# Fitting a minibinder to a Sphingomonas cytoplasmic protein

The site on this cytoplasmic protein from Sphingomonas mixes nonpolar strand surfaces with acidic side chains, arginines and exposed backbone. A binder has to cover the oily parts while leaving the polar groups with partners or access to water. The starting design, 75 residues long, meets it with two helices and a C-terminal tail.

Target sequence: MTDTMQRWTIERLAEALGASEQSEELQVERVGDVLRVTMRDHGDLAIFMSCAGEQIVVSSLLWPVDEMPDTAAFNHFLLKAQKMVPLSNFAITDVEDREYYELIGELSVESSLRTILIELRALAHNALDAAADLRHAFGTA

Starting binder: GLTEEEIEKLIDRINKGLAKYNKLFEEEKALDENDKDYKEKRIEIFKQQAEAWKEVTEAVYRLALDDGSLSPLLR

A model of the two together, with the target as the first chain:
Amino acid sequence: MTDTMQRWTIERLAEALGASEQSEELQVERVGDVLRVTMRDHGDLAIFMSCAGEQIVVSSLLWPVDEMPDTAAFNHFLLKAQKMVPLSNFAITDVEDREYYELIGELSVESSLRTILIELRALAHNALDAAADLRHAFGTA
Amino acid sequence: GLTEEEIEKLIDRINKGLAKYNKLFEEEKALDENDKDYKEKRIEIFKQQAEAWKEVTEAVYRLALDDGSLSPLLR
């Protein structure tokens, strides 16, 4: 019999992440069937977590695409540089009538809590790095 | 800012979008790989999943923008 490789649900994630061991590092709250994870050590960055199919998807909103002076060149660079951003992927998403960059991480729903915490920290770090370096280096007016 | 009713509608969009995505995930797994239309059916499911995912993502970020949950470095 295969051992207890249990699949995460949003309820189980909320319980595990809300445990006292993580309370100084992050805060978690339910927003319907997704979680908002606030990373206390990363400027209270909000990371949104969902379970979709076989994946846990974590994501954070970055900044509007229209802030960049040359979006075609910047987007091309992001795609070529993707391997240099560990455990995180850049994407574009719509929010109302405006496009935003977002940073996404994807994990198996069978990942350990330890792996999930590593991903959250990596995503938070990479989001702040992108905002500090990439946003201003390519788009400083 | 968003009214309470608008927030409830956004949460409903999140929940319905995820439910639709997960239903389509199960439908994709149930496809018969030997069906002559297998690839076409699979592509259509993925298109619908992408639309469902877009609804979830937009609603999540609309709520985040409204309540100011982005960090100061990202504002």

All structures and outcomes here are computed predictions, not measurements. Each variant is made from, and compared with, the best design so far, called the reference. Residues belong to the binder unless labelled as the target's.

## The tail and the helices

The first variant is D67→E/L73→H/L74→P. D67 forms a salt bridge with target R36, while in the tail L73 rests on target L128 and the L74 backbone hydrogen-bonds to target R135. Swap these in and the predicted result is a much weaker binder. E67 keeps the bridge, but H73 only grazes target G43 and P74 has no stable contact, suggesting that the tail loses its hold.

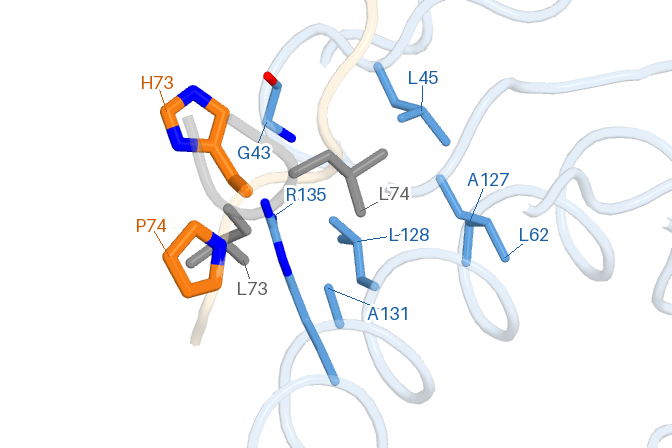
L73→H/L74→P near target L128 and R135, with old side chains gray, new ones orange and target residues blue. Throughout, dashed lines are the polar contacts of just the one model drawn; only those that persist from model to model count as bonds in the text.

In N15→I/L18→G/E58→F, the original N15 and L18 lie against target D33, N15 also bonding to its backbone, and E58 sits by the like-charged target D94. If tested, this variant should come out far behind the reference. It has no reliable placement. Isoleucine lacks asparagine's hydrogen-bonding side chain and glycine tends to destabilize helices, so either could contribute.

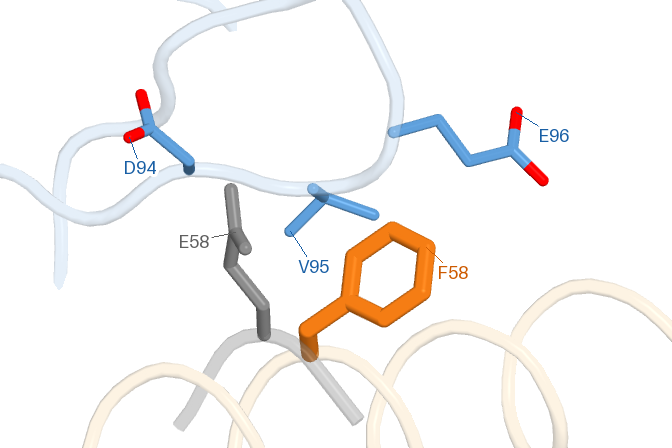
E58→F beside target D94, V95 and E96.

K29→Y/W53→F/E58→D alters a lysine that brushes target E54, a tryptophan covering target A52 and V57, and the glutamate by target D94. Computed against the reference, the outcome is about flat for binding. F53 covers the same residues, D58 bonds to the backbone of target E96, and Y29 finds no lasting partner. A smaller aromatic ring appears sufficient at 53.

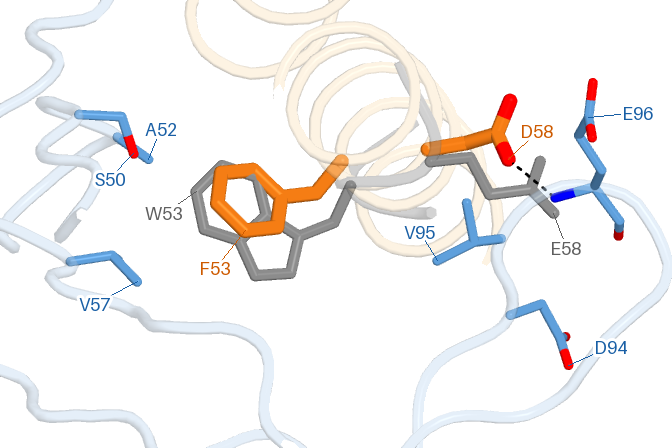
W53→F/E58→D with target A52, V57, D94 and E96.

Next comes F25→A/Y61→W/S69→D. F25 lies on target G53 and E54, and S69 skims target R36. Y61 nestles among target F48, L61, T93 and V95, hydrogen-bonding to target S59, E102 and the S60 backbone. Binding-wise, the variant is predicted to be impaired. D69 gains a salt bridge to target R36, but A25 hardly reaches the target and W61 keeps only the hydrogen bond to target E102. These losses probably outweigh the new bridge.

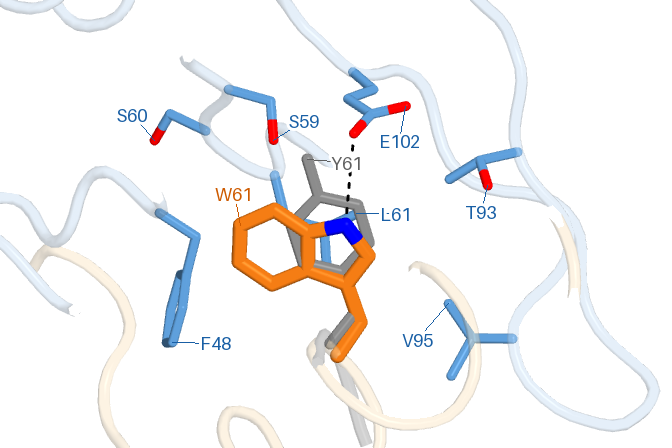
Y61→W among target F48, S59, S60, L61 and E102.

L18→I/I43→F/L74→F changes the leucine on target D33, an isoleucine with no steady contact, and the residue bonded to target R135. With these in, the modelled binder ends up weaker. I18 keeps its contact and F43 makes none. F74 settles on target L62, W63 and Y100, but its backbone bond disappears, as does the packing of L65 on target L61 and L73 on target L128. The ring may displace its neighbors.

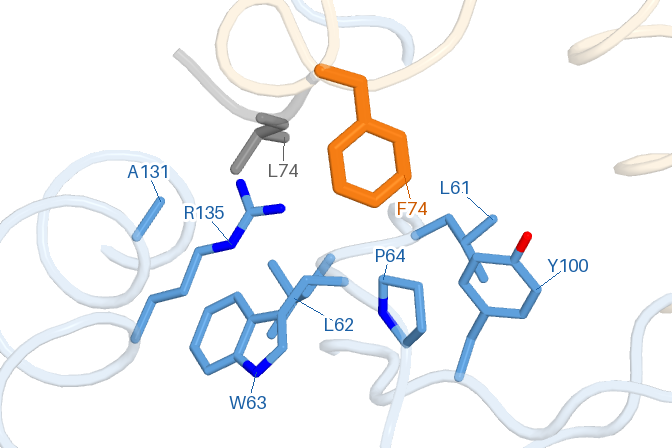
L74→F near target L62, W63, Y100 and R135.

## The faces against the strands and their loops

N15→H/A64→S/S69→L replaces the asparagine bonded to target D33, an alanine against target F48, and the serine near target R36. This variant is expected to trail the reference by a wide margin. Its position on the target is uncertain, so contacts cannot explain the result, though it is another setback involving N15.

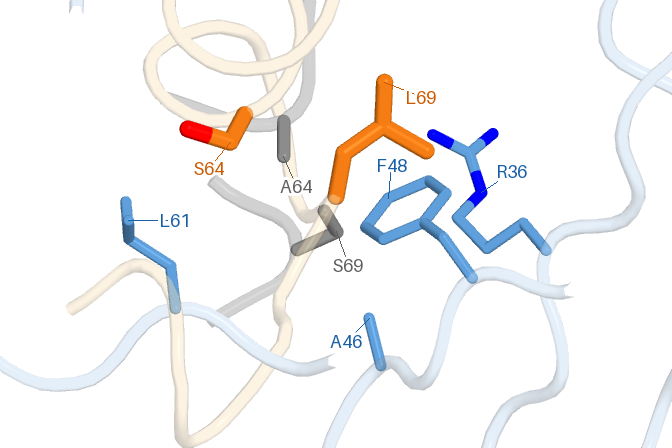
A64→S/S69→L overlaid on the reference pose, near target R36, A46 and F48.

L18→Q/L65→Q/S69→G again changes the residues by target D33 and R36, along with L65, which lies on target L61, V95 and Y100. The computed outcome is strongly negative for binding, and no dependable pose emerges. A polar amide plausibly suits the oily patch under 65 poorly, but the changes cannot be separated.

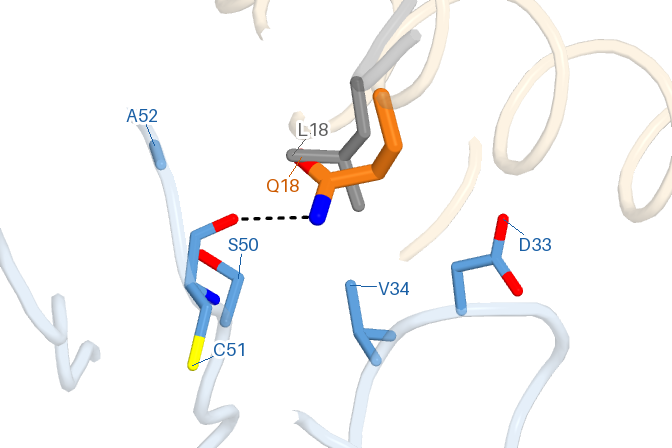
L18→Q near target D33, V34 and A52.

In E58→Y/R62→N/L70→A, E58 starts beside target D94, R62 pairs with target E96, and L70 leans on target L61. Predicted binding is impaired. Y58 spreads over target D94 through E96, N62 trades the salt bridge for a backbone hydrogen bond, and A70 makes only glancing contact. Y61 exchanges target T93 and E102 for backbone bonds to target S59 and L61. Losing a positive charge beside this acidic stretch is a plausible cost.

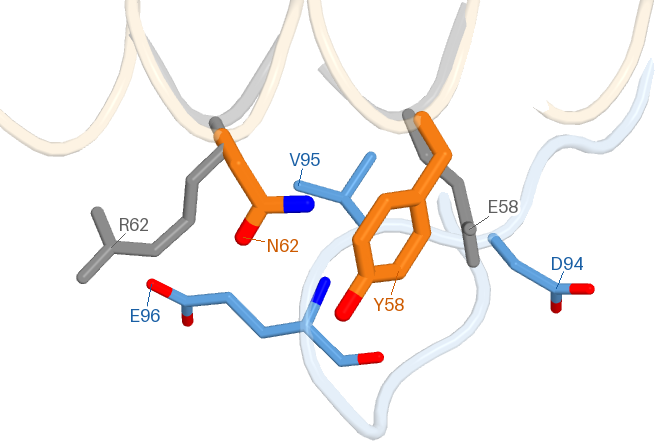
E58→Y/R62→N with target D94, V95 and E96.

K29→R/W53→I/K54→H changes the lysine near target E54, the ring on target A52 and V57, and the lysine against target D94. Swap these in and the binder is expected to be weaker. R29 gains a salt bridge to target E54 and H54 stays on target D94, but I53 scarcely meets target A52. Isoleucine probably lacks an aromatic ring's reach, and histidine's weaker charge may also matter.

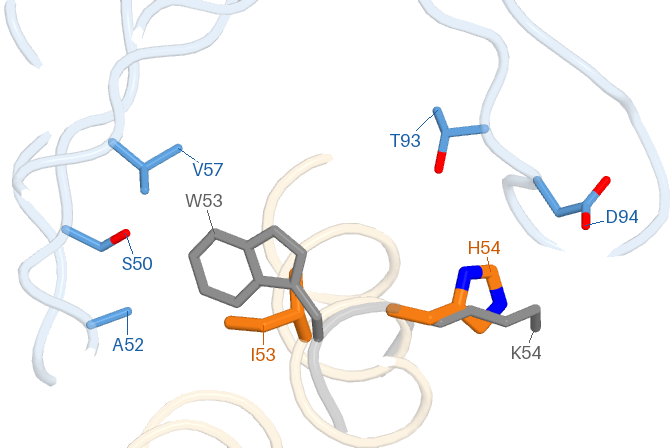
W53→I/K54→H near target A52, V57 and D94.

D37→E/W53→F/L70→A combines a loop residue lacking stable target contact with those on target A52 and V57 (W53) and target L61 (L70). If tested, it should come out ahead of the reference, and all three changes are carried forward. E37 remains unengaged, F53 preserves the packing, and A70 largely withdraws. R62 adds contact with target V95, while Y61 again leaves target T93 and E102 for the backbone of target S59 and L61. That shift appears in both A70 variants, so the smaller side chain may permit it. This time the R62 bridge survives, but no single change can be credited.

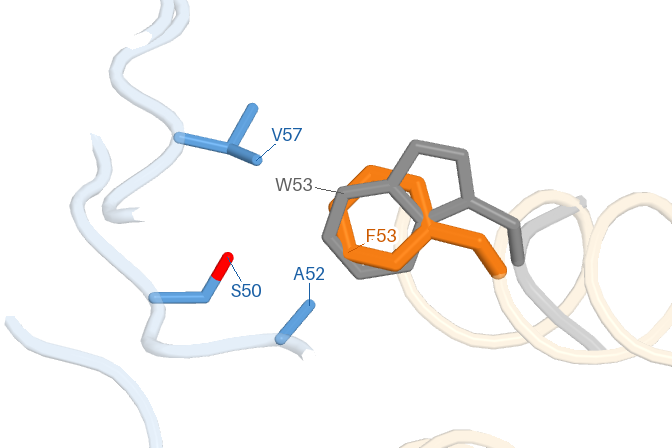
W53→F with target S50, A52 and V57.

## Helix 2 and its surroundings

I14→A/Y61→L/L65→F changes the isoleucine on target V34, the tyrosine bonded along target S59 to L61, and the leucine on target L61, V95 and Y100. Computed against the new reference, the outcome is sharply negative for binding. The binder finds no convincing placement. Leucine cannot supply tyrosine's hydroxyl bonds, though lost bulk at 14 or crowding at 65 could also contribute.

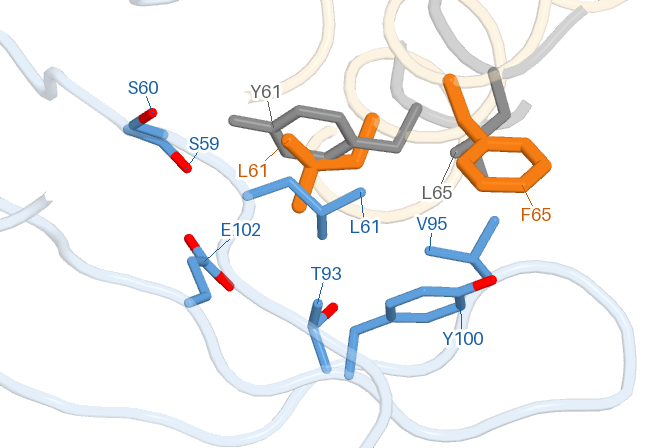
Y61→L/L65→F among target S59, L61, V95 and Y100.

In I11→R/E58→R/L63→A, the original I11 and L63 lightly touch target G32 and V31 respectively, and E58 rests on target D94. In binding terms, the modelled variant is worse. R11 packs against target G32, A63 loses contact, and R62 slips off target V95. R58 only brushes target D94 and V95, without a salt bridge, so an opposite charge nearby seems insufficient to secure a pairing.

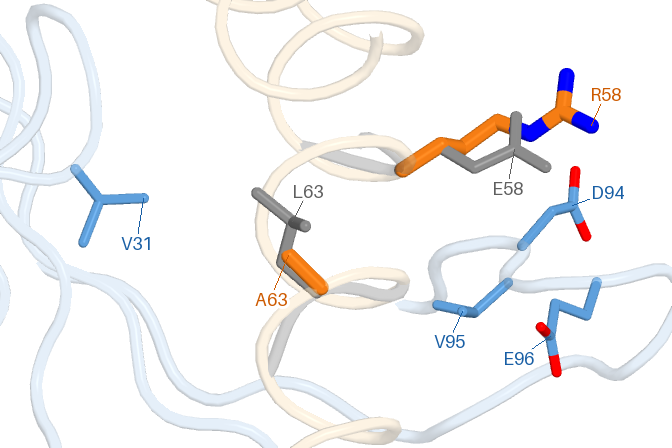
E58→R/L63→A near target V31, D94 and V95.

Y61→K/S69→V/P72→F replaces the tyrosine bonded along the target strand, a serine now hydrogen-bonded to target R36, and a proline on target D44 and L45. These changes give a much weaker binder in the prediction. K61 bonds to target S59 and forms a salt bridge with target E102, but lacks the backbone bonds and the contact with target F48. V69 moves to target L62 and F72 to target L128. The new charge pair apparently cannot offset the lost contacts.

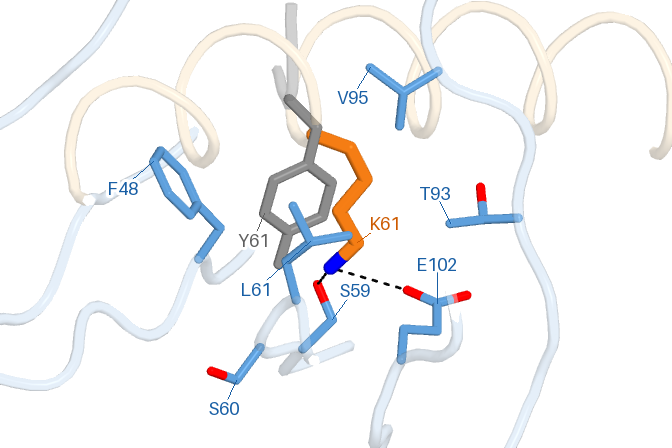
Y61→K with target F48, S59, L61 and E102.

K29→Y/E58→L/L63→I alters a lysine now without steady contact, the glutamate on target D94, and the leucine skimming target V31. It is predicted to come out roughly level with the reference, which is retained. Y29 stays unengaged, L58 grazes target D94 through E96, and I63 still skims target V31. Removing the acid at 58 brings no evident benefit, perhaps because it is peripheral.

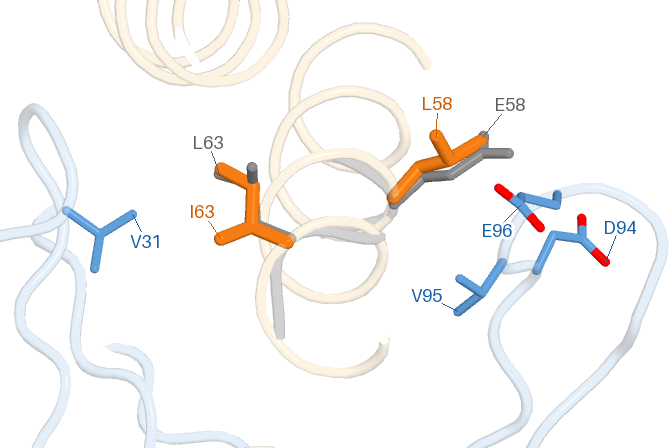
E58→L/L63→I near target V31, D94 and E96.

## The edges and center of the site

N22→F/K54→Q/R62→Y replaces an asparagine bonded to the backbone of target G53 and the residues making salt bridges with target D94 and E96. The computed effect on binding is heavily negative, and the pose is unresolved. None of the replacements can reproduce its predecessor's polar interaction, which likely explains the drop.

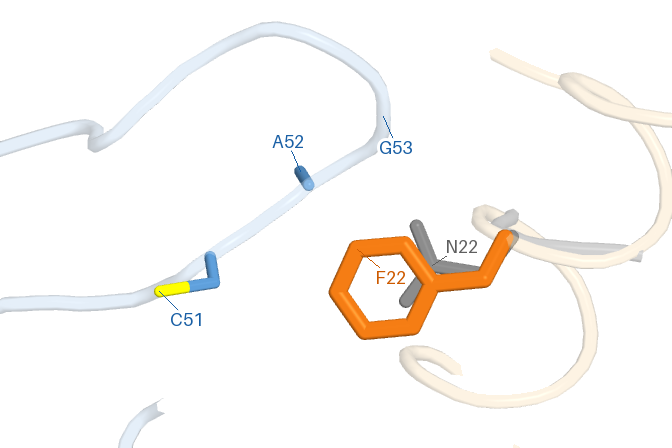
N22→F overlaid on the reference pose, beside target C51, A52 and G53.

In A50→G/V60→Y/L73→F, A50 has no stable target contact, V60 sits on target V34 and F48, and L73 now touches target L45, L62 and A131, with its backbone bonded to target R135. Binding-wise, the variant is predicted to be improved, and it becomes the reference. G50 stays off the target, Y60 spans target V31, R36 and F48, and F73 adds target A127 and L128 to the existing contacts. F53 and V56 gain target F48, while Y61 leaves it and T57 leaves target T93. Broader coverage by the two rings is a likely reason, though neither is tested alone.

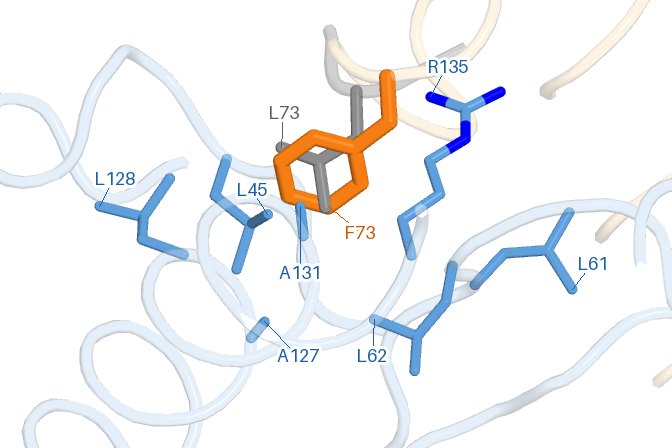
L73→F among target L45, L62, A127, L128, A131 and R135.

## What this surface asks of a binder

The best design overall carries D37→E/A50→G/W53→F/V60→Y/L70→A/L73→F and has a confidently modelled interface.

Final binder: GLTEEEIEKLIDRINKGLAKYNKLFEEEKALDENDKEYKEKRIEIFKQQGEAFKEVTEAYYRLALDDGSASPFLR

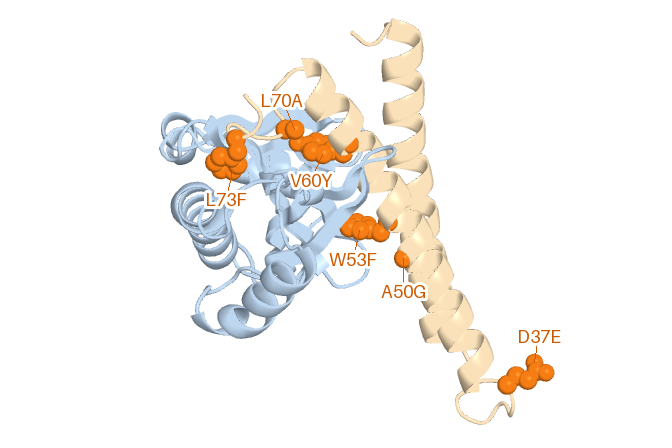
The final complex, with the target pale blue, the binder pale orange and side chains that differ from the start as orange spheres.

Because the changes come in groups, each preference is an inference. The predictions favor aromatic rings at 53 and 60 around target F48, and at 73 between the target's strands and helix. They favor tyrosine at 61, combining packing with hydrogen bonds along target S59 to L61, and leucine at 65 on the neighboring nonpolar patch.

Around this core, they favor N15 and N22 bonding to target loop backbone, nonpolar I14 and L18, positive K54 and R62 facing target D94 and E96, and an acid at 67 with a small polar residue at 69 by target R36. Positions 29 and 58 appear more tolerant. The predictions argue against stripping these polar anchors, putting a short aliphatic side chain at 53, loosening the tail from target L128 and R135, or trading established packing for a new salt bridge.